Scientist: A tryptophan stands out in the largely helical site on this protein, a WXG100 family type VII secretion target from Nocardia.

The target sequence: MADFEVSPDDMHSAADTMNSISEDFESELARLRKVVRSIIGSSWQGTAAQSHDSAWDEFFEGAGDIVAGLSNDAVALHRAAAEYQARDQSTSQALWRLQSSAGPSSLDLP

The starting minibinder: DDDVDDLAAEALALFILQIPTFKKLKKLVKRIRKLVLKYTAVEDSGGDDDEDEAEDILKELSKAVKEAFSLFATLRKLIRKLQRVLAKLSSSQ

In silico complex, binder last:
């Protein structure tokens, strides 16, 4: 860990990747929900259909909670990356100003 | 300074760790959808052999749904841990 430096760009990229995967997952969930709704009142009629309704509701609620949690964490990761980047820029700007104020002799070294 | 760098590294590691698990969950949801469609097609066809096939599909579906709930639990814990690490990182900056 001490030898590994975290780049703000890596944090932004990871958040963007998760958002893309989450959108694909939401599309897959929507397709599954449509199929499940189409069969509850037809092929799954009777006791089997009624006993599975609460299980499907729990499944979609759980999947929705995962999507919401990942979305919130991606937003937080983007914010953390921006703050981390601002910290590094402030340090680099302070060092650059210190070097510039040292005068021409530091720039004239053979 | 060290605490901020350690928290940022932990946040990124926890985030990256979730990607393969989430992709696995996506594949599992797609498989569940295919099993539901297969079950429906077998039920609509009728016949004696279809009864045994329908039972096998329901067993596979039940197993896949149980696996999905297990992945939900794993991901929920990782998401909450990541959220806490990100909150600490934000308050440290």
């Amino acid at each position: 860990m001490a030898d590994f430096e975290v780049s703000p760009d890596d944090m932004h990229s990871a958040a963007d990747t998760m958002n893309s995967i989450s959108e694909d997952f939401e599309s897959e969930l929507a397709r599954l929900r449509k199929v499940v709704r189409s069969i509850i009142g037809s092929s799954w009629q009777g006791t089997a259909a009624q006993s599975h309704d609460s299980a499907w509701d729990e499944f979609f609620e759980g999947a929705g909670d995962i999507v919401a949690g990942l979305s919130n964490d991606a937003v937080a990761l983007h914010r953390a990356a921006a703050e981390y980047q601002a910290r590094d820029q402030s340090t680099s700007q302070a060092l650059w100003r210190l070097q510039s104020s040292a005068g021409p002799s530091s720039l004239d070294l053979p | 300074d060290d605490d901020v760098d350690d928290l940022a590294a932990e946040a990124l590691a926890l985030f990256i760790l979730q990607i393969p698990t989430f992709k696995k969950l996506k594949k599992l949801v797609k498989r569940i959808r295919k099993l539901v469609l297969k079950y429906t097609a077998v039920e609509d066809s009728g016949g004696d052999d279809d009864e045994d096939e329908a039972e096998d599909i329901l067993k596979e579906l039940s197993k896949a749904v149980k696996e999905a709930f297990s992945l939900f639990a794993t991901l929920r814990k990782l998401i909450r841990k990541l959220q806490r690490v990100l909150a600490k990182l934000s308050s440290s900056q």

Colleague: That is the target's Trp56, one of the hydrophobic residues facing the binder's two helices. All structures and binding outcomes here are computed predictions, presumably reasonable guesses but not measured results.

Scientist: What's the likely effect of F15I, I32W and L75W in the binder?

Colleague: Likely a large loss in binding. Originally, first-helix Phe15 lies against the target's Ala14, Ala15, Met18, Asp73, Ala74 and Leu77. Binder Ile32 meets target Leu32, Trp56 and Phe59, and second-helix Leu75 meets Ile66. The mutant has no reliable modelled placement, so contacts cannot identify the cause.

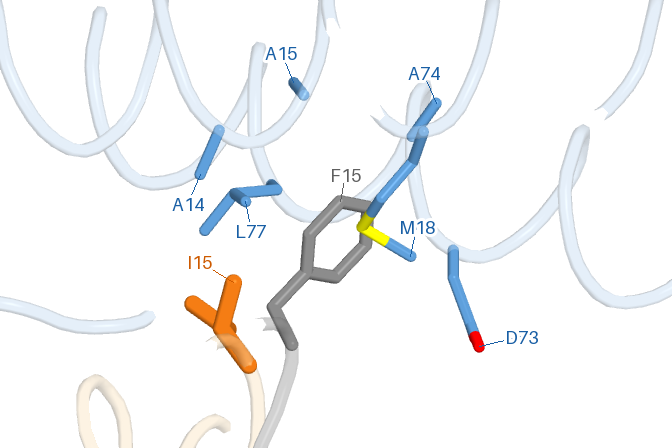
F15I beside target Ala14, Met18 and Leu77, with the old side chain gray, the new one orange and the target's residues blue. The close-ups each come from a single predicted structure, whose polar contacts are dashed; only those that persist from model to model count as bonds in the text.

Scientist: Does a mutant with A8I, L25I and S90V bind better or worse?

Colleague: Neither, it's predicted to be about the same. Binder Ile8 adds target Met11 to alanine's partners, Val6 and Tyr84. Ile25 keeps leucine's contact with target Phe25, while Val90 makes no lasting contact. Losses elsewhere may offset the addition.

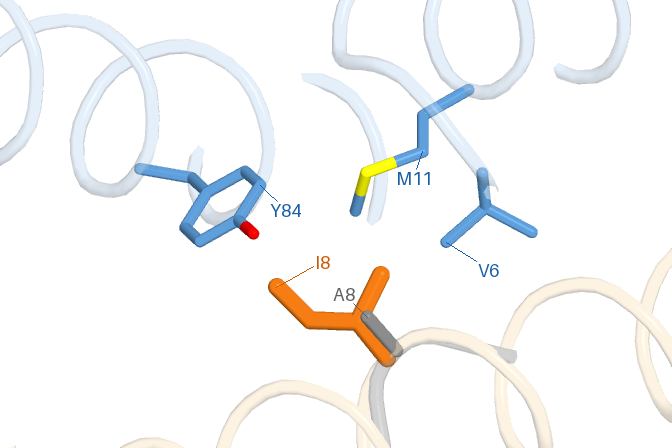
A8I with target Val6, Met11 and Tyr84.

Scientist: Do F15A, A68Q and L86H make it bind better?

Colleague: No, predicted binding is worse. Binder Ala15 retains only target Met18, plausibly leaving a hydrophobic patch uncovered. On the second helix, Gln68 still meets target Phe59, while His86 shifts from Asp73 and Leu77 toward Arg79 and Ala80. Any of these substitutions could contribute.

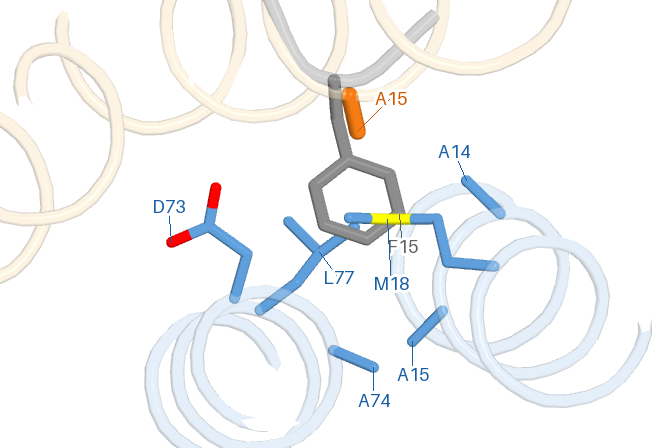
F15A with target Ala14, Met18 and Leu77.

Scientist: If we introduce F15I, L25K and D44T, should we expect improvement?

Colleague: No, expect a steep decline, with no dependable binding arrangement. Binder Asp44 only grazes the target to begin with, but Lys25 would put a charge beside target Phe25. F15I recurs, and its branching near the backbone may fit poorly, though it is never tried alone.

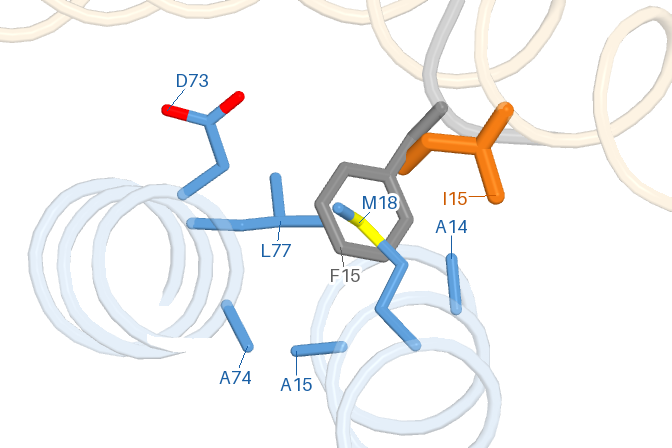
F15I with target Ala15, Met18 and Ala74.

Scientist: Compared with the working design, do D5E, F69Y and L71F improve binding?

Colleague: No, predicted binding is on a par. Binder Glu5 loses aspartate's hydrogen bond to target Tyr84 and salt bridge to Arg87. Tyr69 gains a hydrogen bond to the backbone of target Phe59, perhaps compensating. Position 71 stays clear of the target.

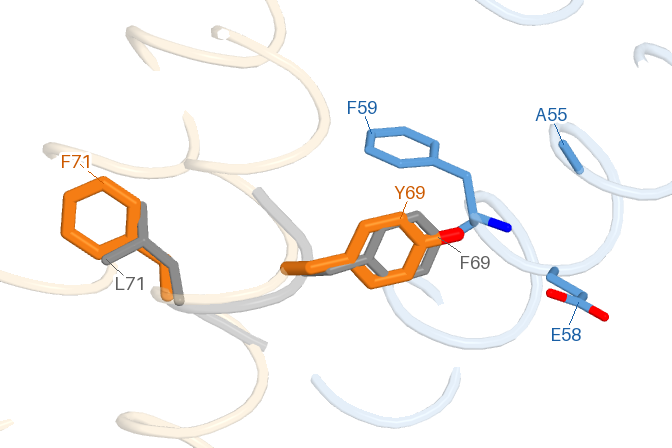
F69Y and L71F with target Ala55, Glu58 and Phe59.

Scientist: What's the likely effect of V36N?

Colleague: Likely a gain, and it joins the working design. Late in the binder's first helix, valine touches target Val35, Ile39 and Trp56, whereas asparagine keeps only Ile39. Those contacts don't explain why a polar residue does better.

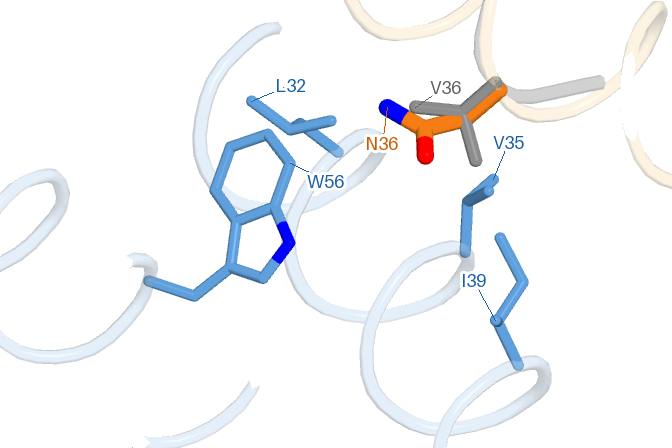
V36N with target Val35, Ile39 and Trp56.

Scientist: Would R76H bind better or worse than that?

Colleague: About the same, by prediction. On the binder's second helix, arginine only brushes target Gly62, Asp65 and Ile66. Histidine settles against the latter two without evident benefit.

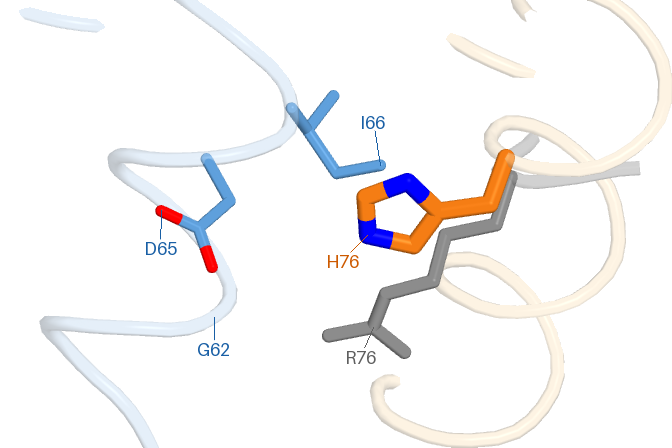
R76H with target Gly62, Asp65 and Ile66.

Scientist: Do F22T, I32G and L37M strengthen binding?

Colleague: No, predicted binding holds about level. Binder Thr22 loses target Ser22, Phe25 and Ile66 but picks up Met18. Gly32 gives up Trp56 and Phe59, and Met37 stays against Val35. New contacts from binder Gln18, Ile19 and Asn36 may cushion the loss of so much hydrophobic surface.

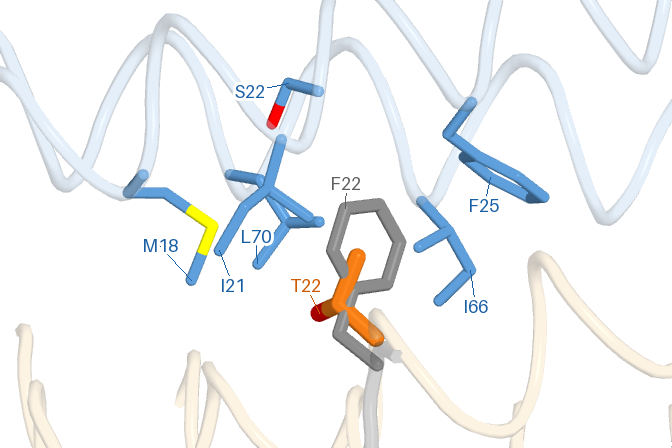
F22T with target Met18, Ile21, Phe25 and Leu70.

Scientist: With A8M, L12I and K30R, should we expect improvement?

Colleague: No, expect a decline. Along the binder's first helix, Met8 adds target Val6 and Ser7, Ile12 adds Met11, and Arg30 forms a salt bridge with Glu28. Binder Ala9 loses target Phe4, but the contacts offer no clear explanation.

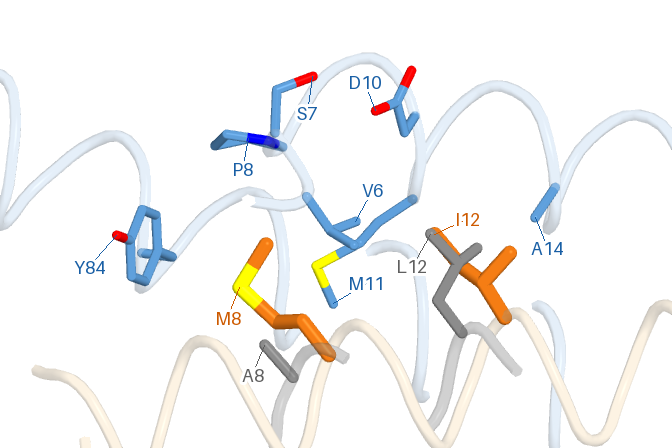
A8M and L12I with target Val6, Asp10, Met11 and Tyr84.

Scientist: Against the working design, does L25F improve binding?

Colleague: No, predicted binding declines sharply. The binder's new ring keeps leucine's contact with target Phe25 and reaches Ala63. Since isoleucine is tolerated here in an earlier mutant, I infer that the ring is too bulky.

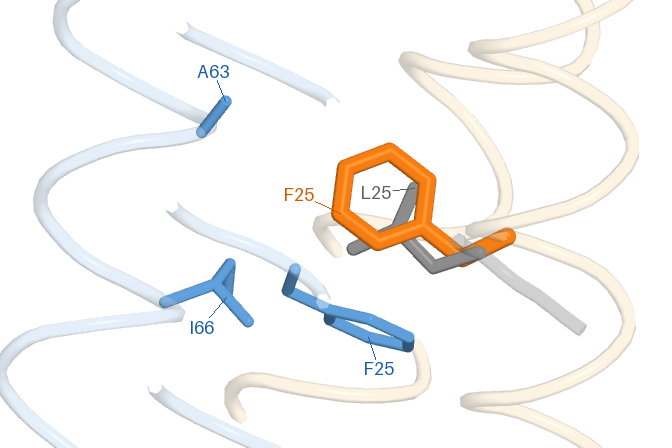
L25F with target Phe25, Ala63 and Ile66.

Scientist: What's the likely effect of F15L, K30L and S90E?

Colleague: Likely no real change. Binder Leu15 touches target Ala14 and Met18, as phenylalanine does in the working design, and adds Leu77, so an aromatic ring seems optional. Leu30 still meets target Glu28, and Glu90 only skims Glu83.

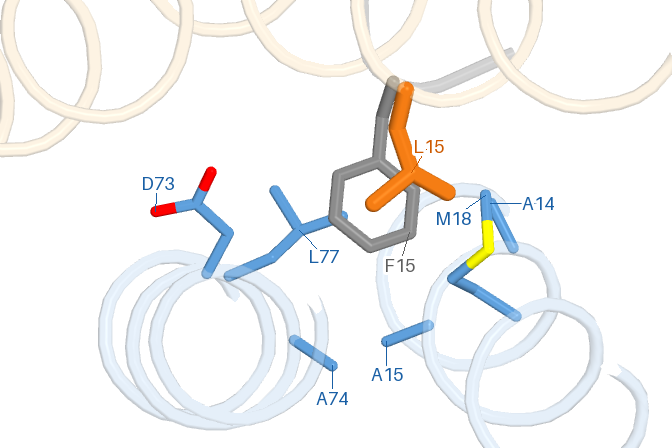
F15L with target Ala14, Met18 and Leu77.

Scientist: Is a mutant with D2T, I32V and A68N a better or worse binder?

Colleague: Much worse, the predictions say. Binder Val32 loses target Phe59, Asn68 remains against it, and position 2 stays out of contact. Because even glycine is tolerated at 32 in another mutant, I suspect the polar Asn68 beside that ring, though nothing isolates it.

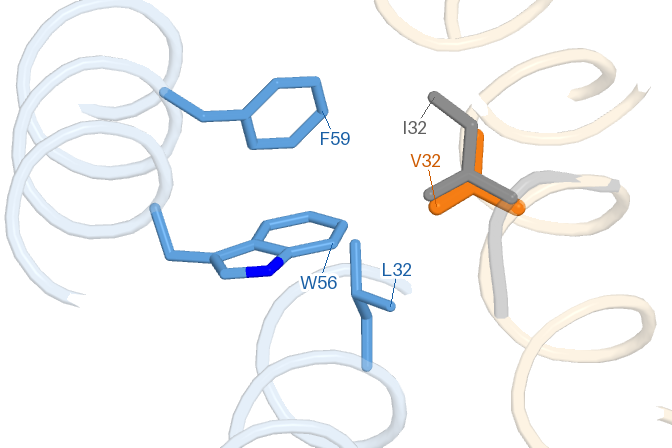
I32V with target Leu32, Trp56 and Phe59.

Scientist: Does N36Q make it bind better?

Colleague: No, predicted binding stays about the same. The longer amide keeps target Ile39 and adds Val35, while binder Leu12 loses target Val6. Either amide seems acceptable, and Asn36 stays.

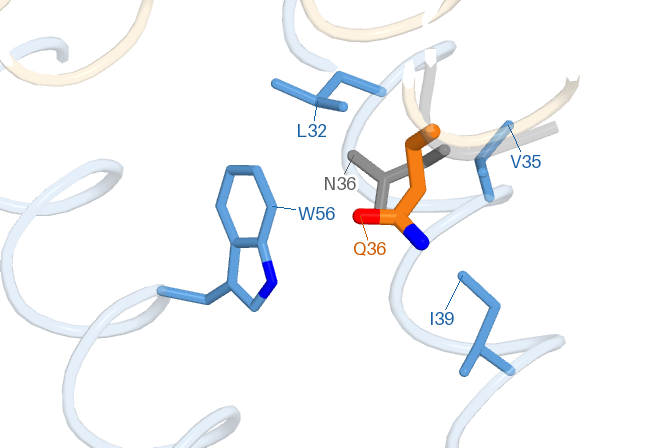
N36Q with target Val35 and Ile39.

Scientist: If we introduce V65T, should we expect improvement?

Colleague: No, expect no meaningful change. This second-helix valine is only at the fringe of target Trp56 and Phe59. Threonine rests against Phe59, and its similar shape may explain the tolerance.

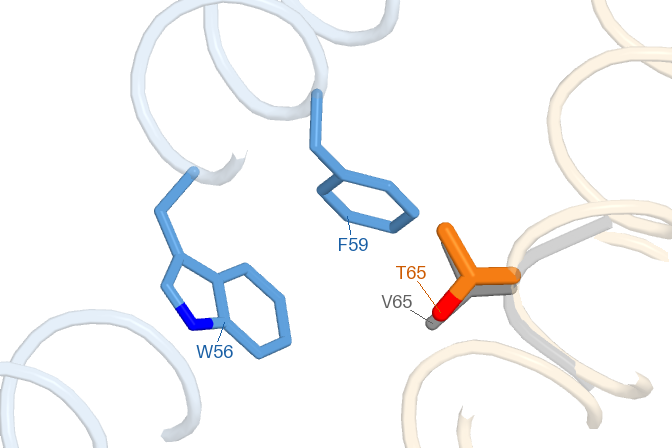
V65T with target Trp56 and Phe59.

Scientist: Compared with the working design, does F72D improve binding?

Colleague: No, predicted binding declines. Phe72, on the binder's second helix, covers target Phe59, Gly62, Ala63 and Ile66, while aspartate keeps only Ile66. A short, charged side chain probably suits this nonpolar surface poorly, despite a new salt bridge from binder Arg76 to target Asp65.

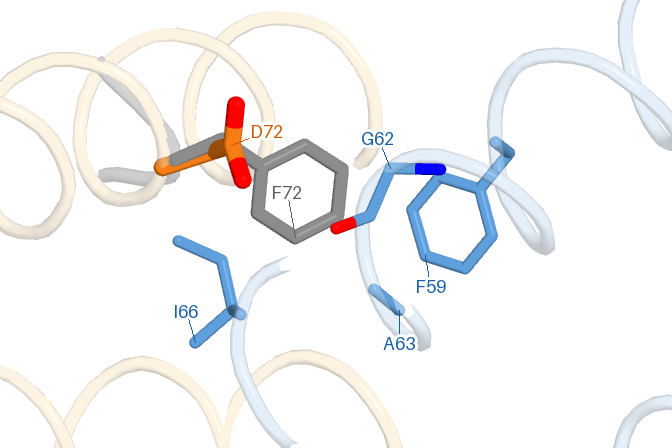
F72D with target Phe59, Gly62, Ala63 and Ile66.

Scientist: What's the likely effect of K26L, R33E and E43R?

Colleague: Likely a gain, and all are carried forward. On the binder's first helix, Arg33 pairs with target Glu28 but sits near the like-charged Arg31. Glu33 reverses this, pairing with Arg31 while lying near Glu28. Leu26 gives up lysine's salt bridge to target Asp24 but extends its contact to Glu28, and Arg43 just reaches Ile39. The credit cannot be divided among them.

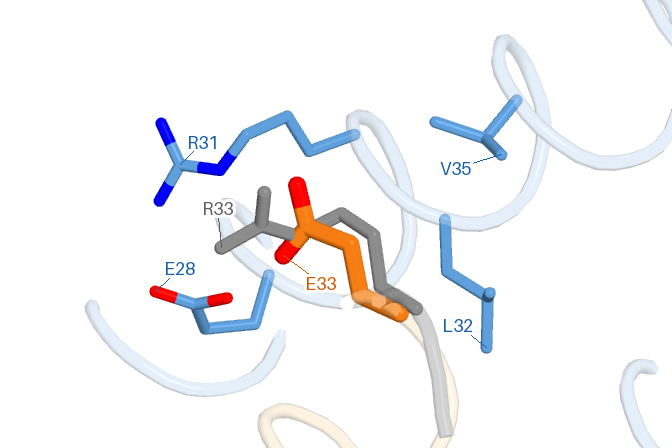
R33E with target Glu28, Arg31, Leu32 and Val35.

Scientist: Which design is best overall?

Colleague: The one combining V36N, K26L, R33E and E43R. It is predicted to bind far better than the start, with a confidently modelled interface.

Its sequence: DDDVDDLAAEALALFILQIPTFKKLLKLVKRIEKLNLKYTAVRDSGGDDDEDEAEDILKELSKAVKEAFSLFATLRKLIRKLQRVLAKLSSSQ

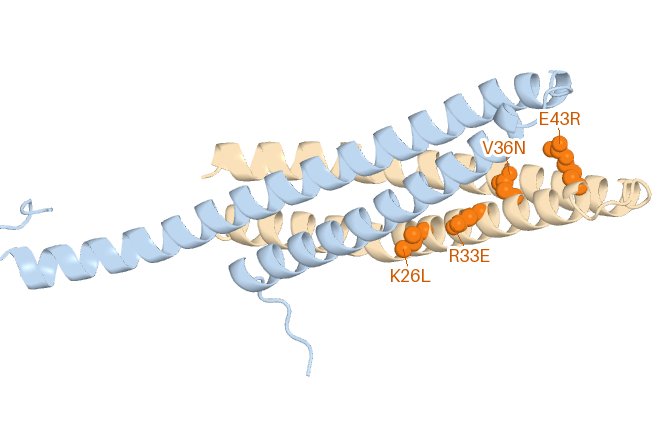
The final complex, with the target pale blue, the binder pale orange and side chains that differ from the start as orange spheres.

Scientist: So what does this target want from a binder?

Colleague: The predictions favor hydrophobic cover along its helices. Binder position 15 suits phenylalanine or leucine against target Met18 and Leu77. Position 25 suits leucine or isoleucine against target Phe25, and position 72 favors phenylalanine over aspartate against Phe59 and Ile66. Binder Phe22 and Ile32 also make broad contact, yet appear replaceable in combination.

Polar choices matter too: the predictions favor asparagine or glutamine at binder 36 near target Ile39 and, as a set, Leu26, Glu33 and Arg43, with Glu33 facing target Arg31.

The clearest substitutions to avoid are L25F and F72D. Isoleucine or alanine at binder 15, lysine at 25 and amides at 68 are also suspect, though they appear only alongside other changes.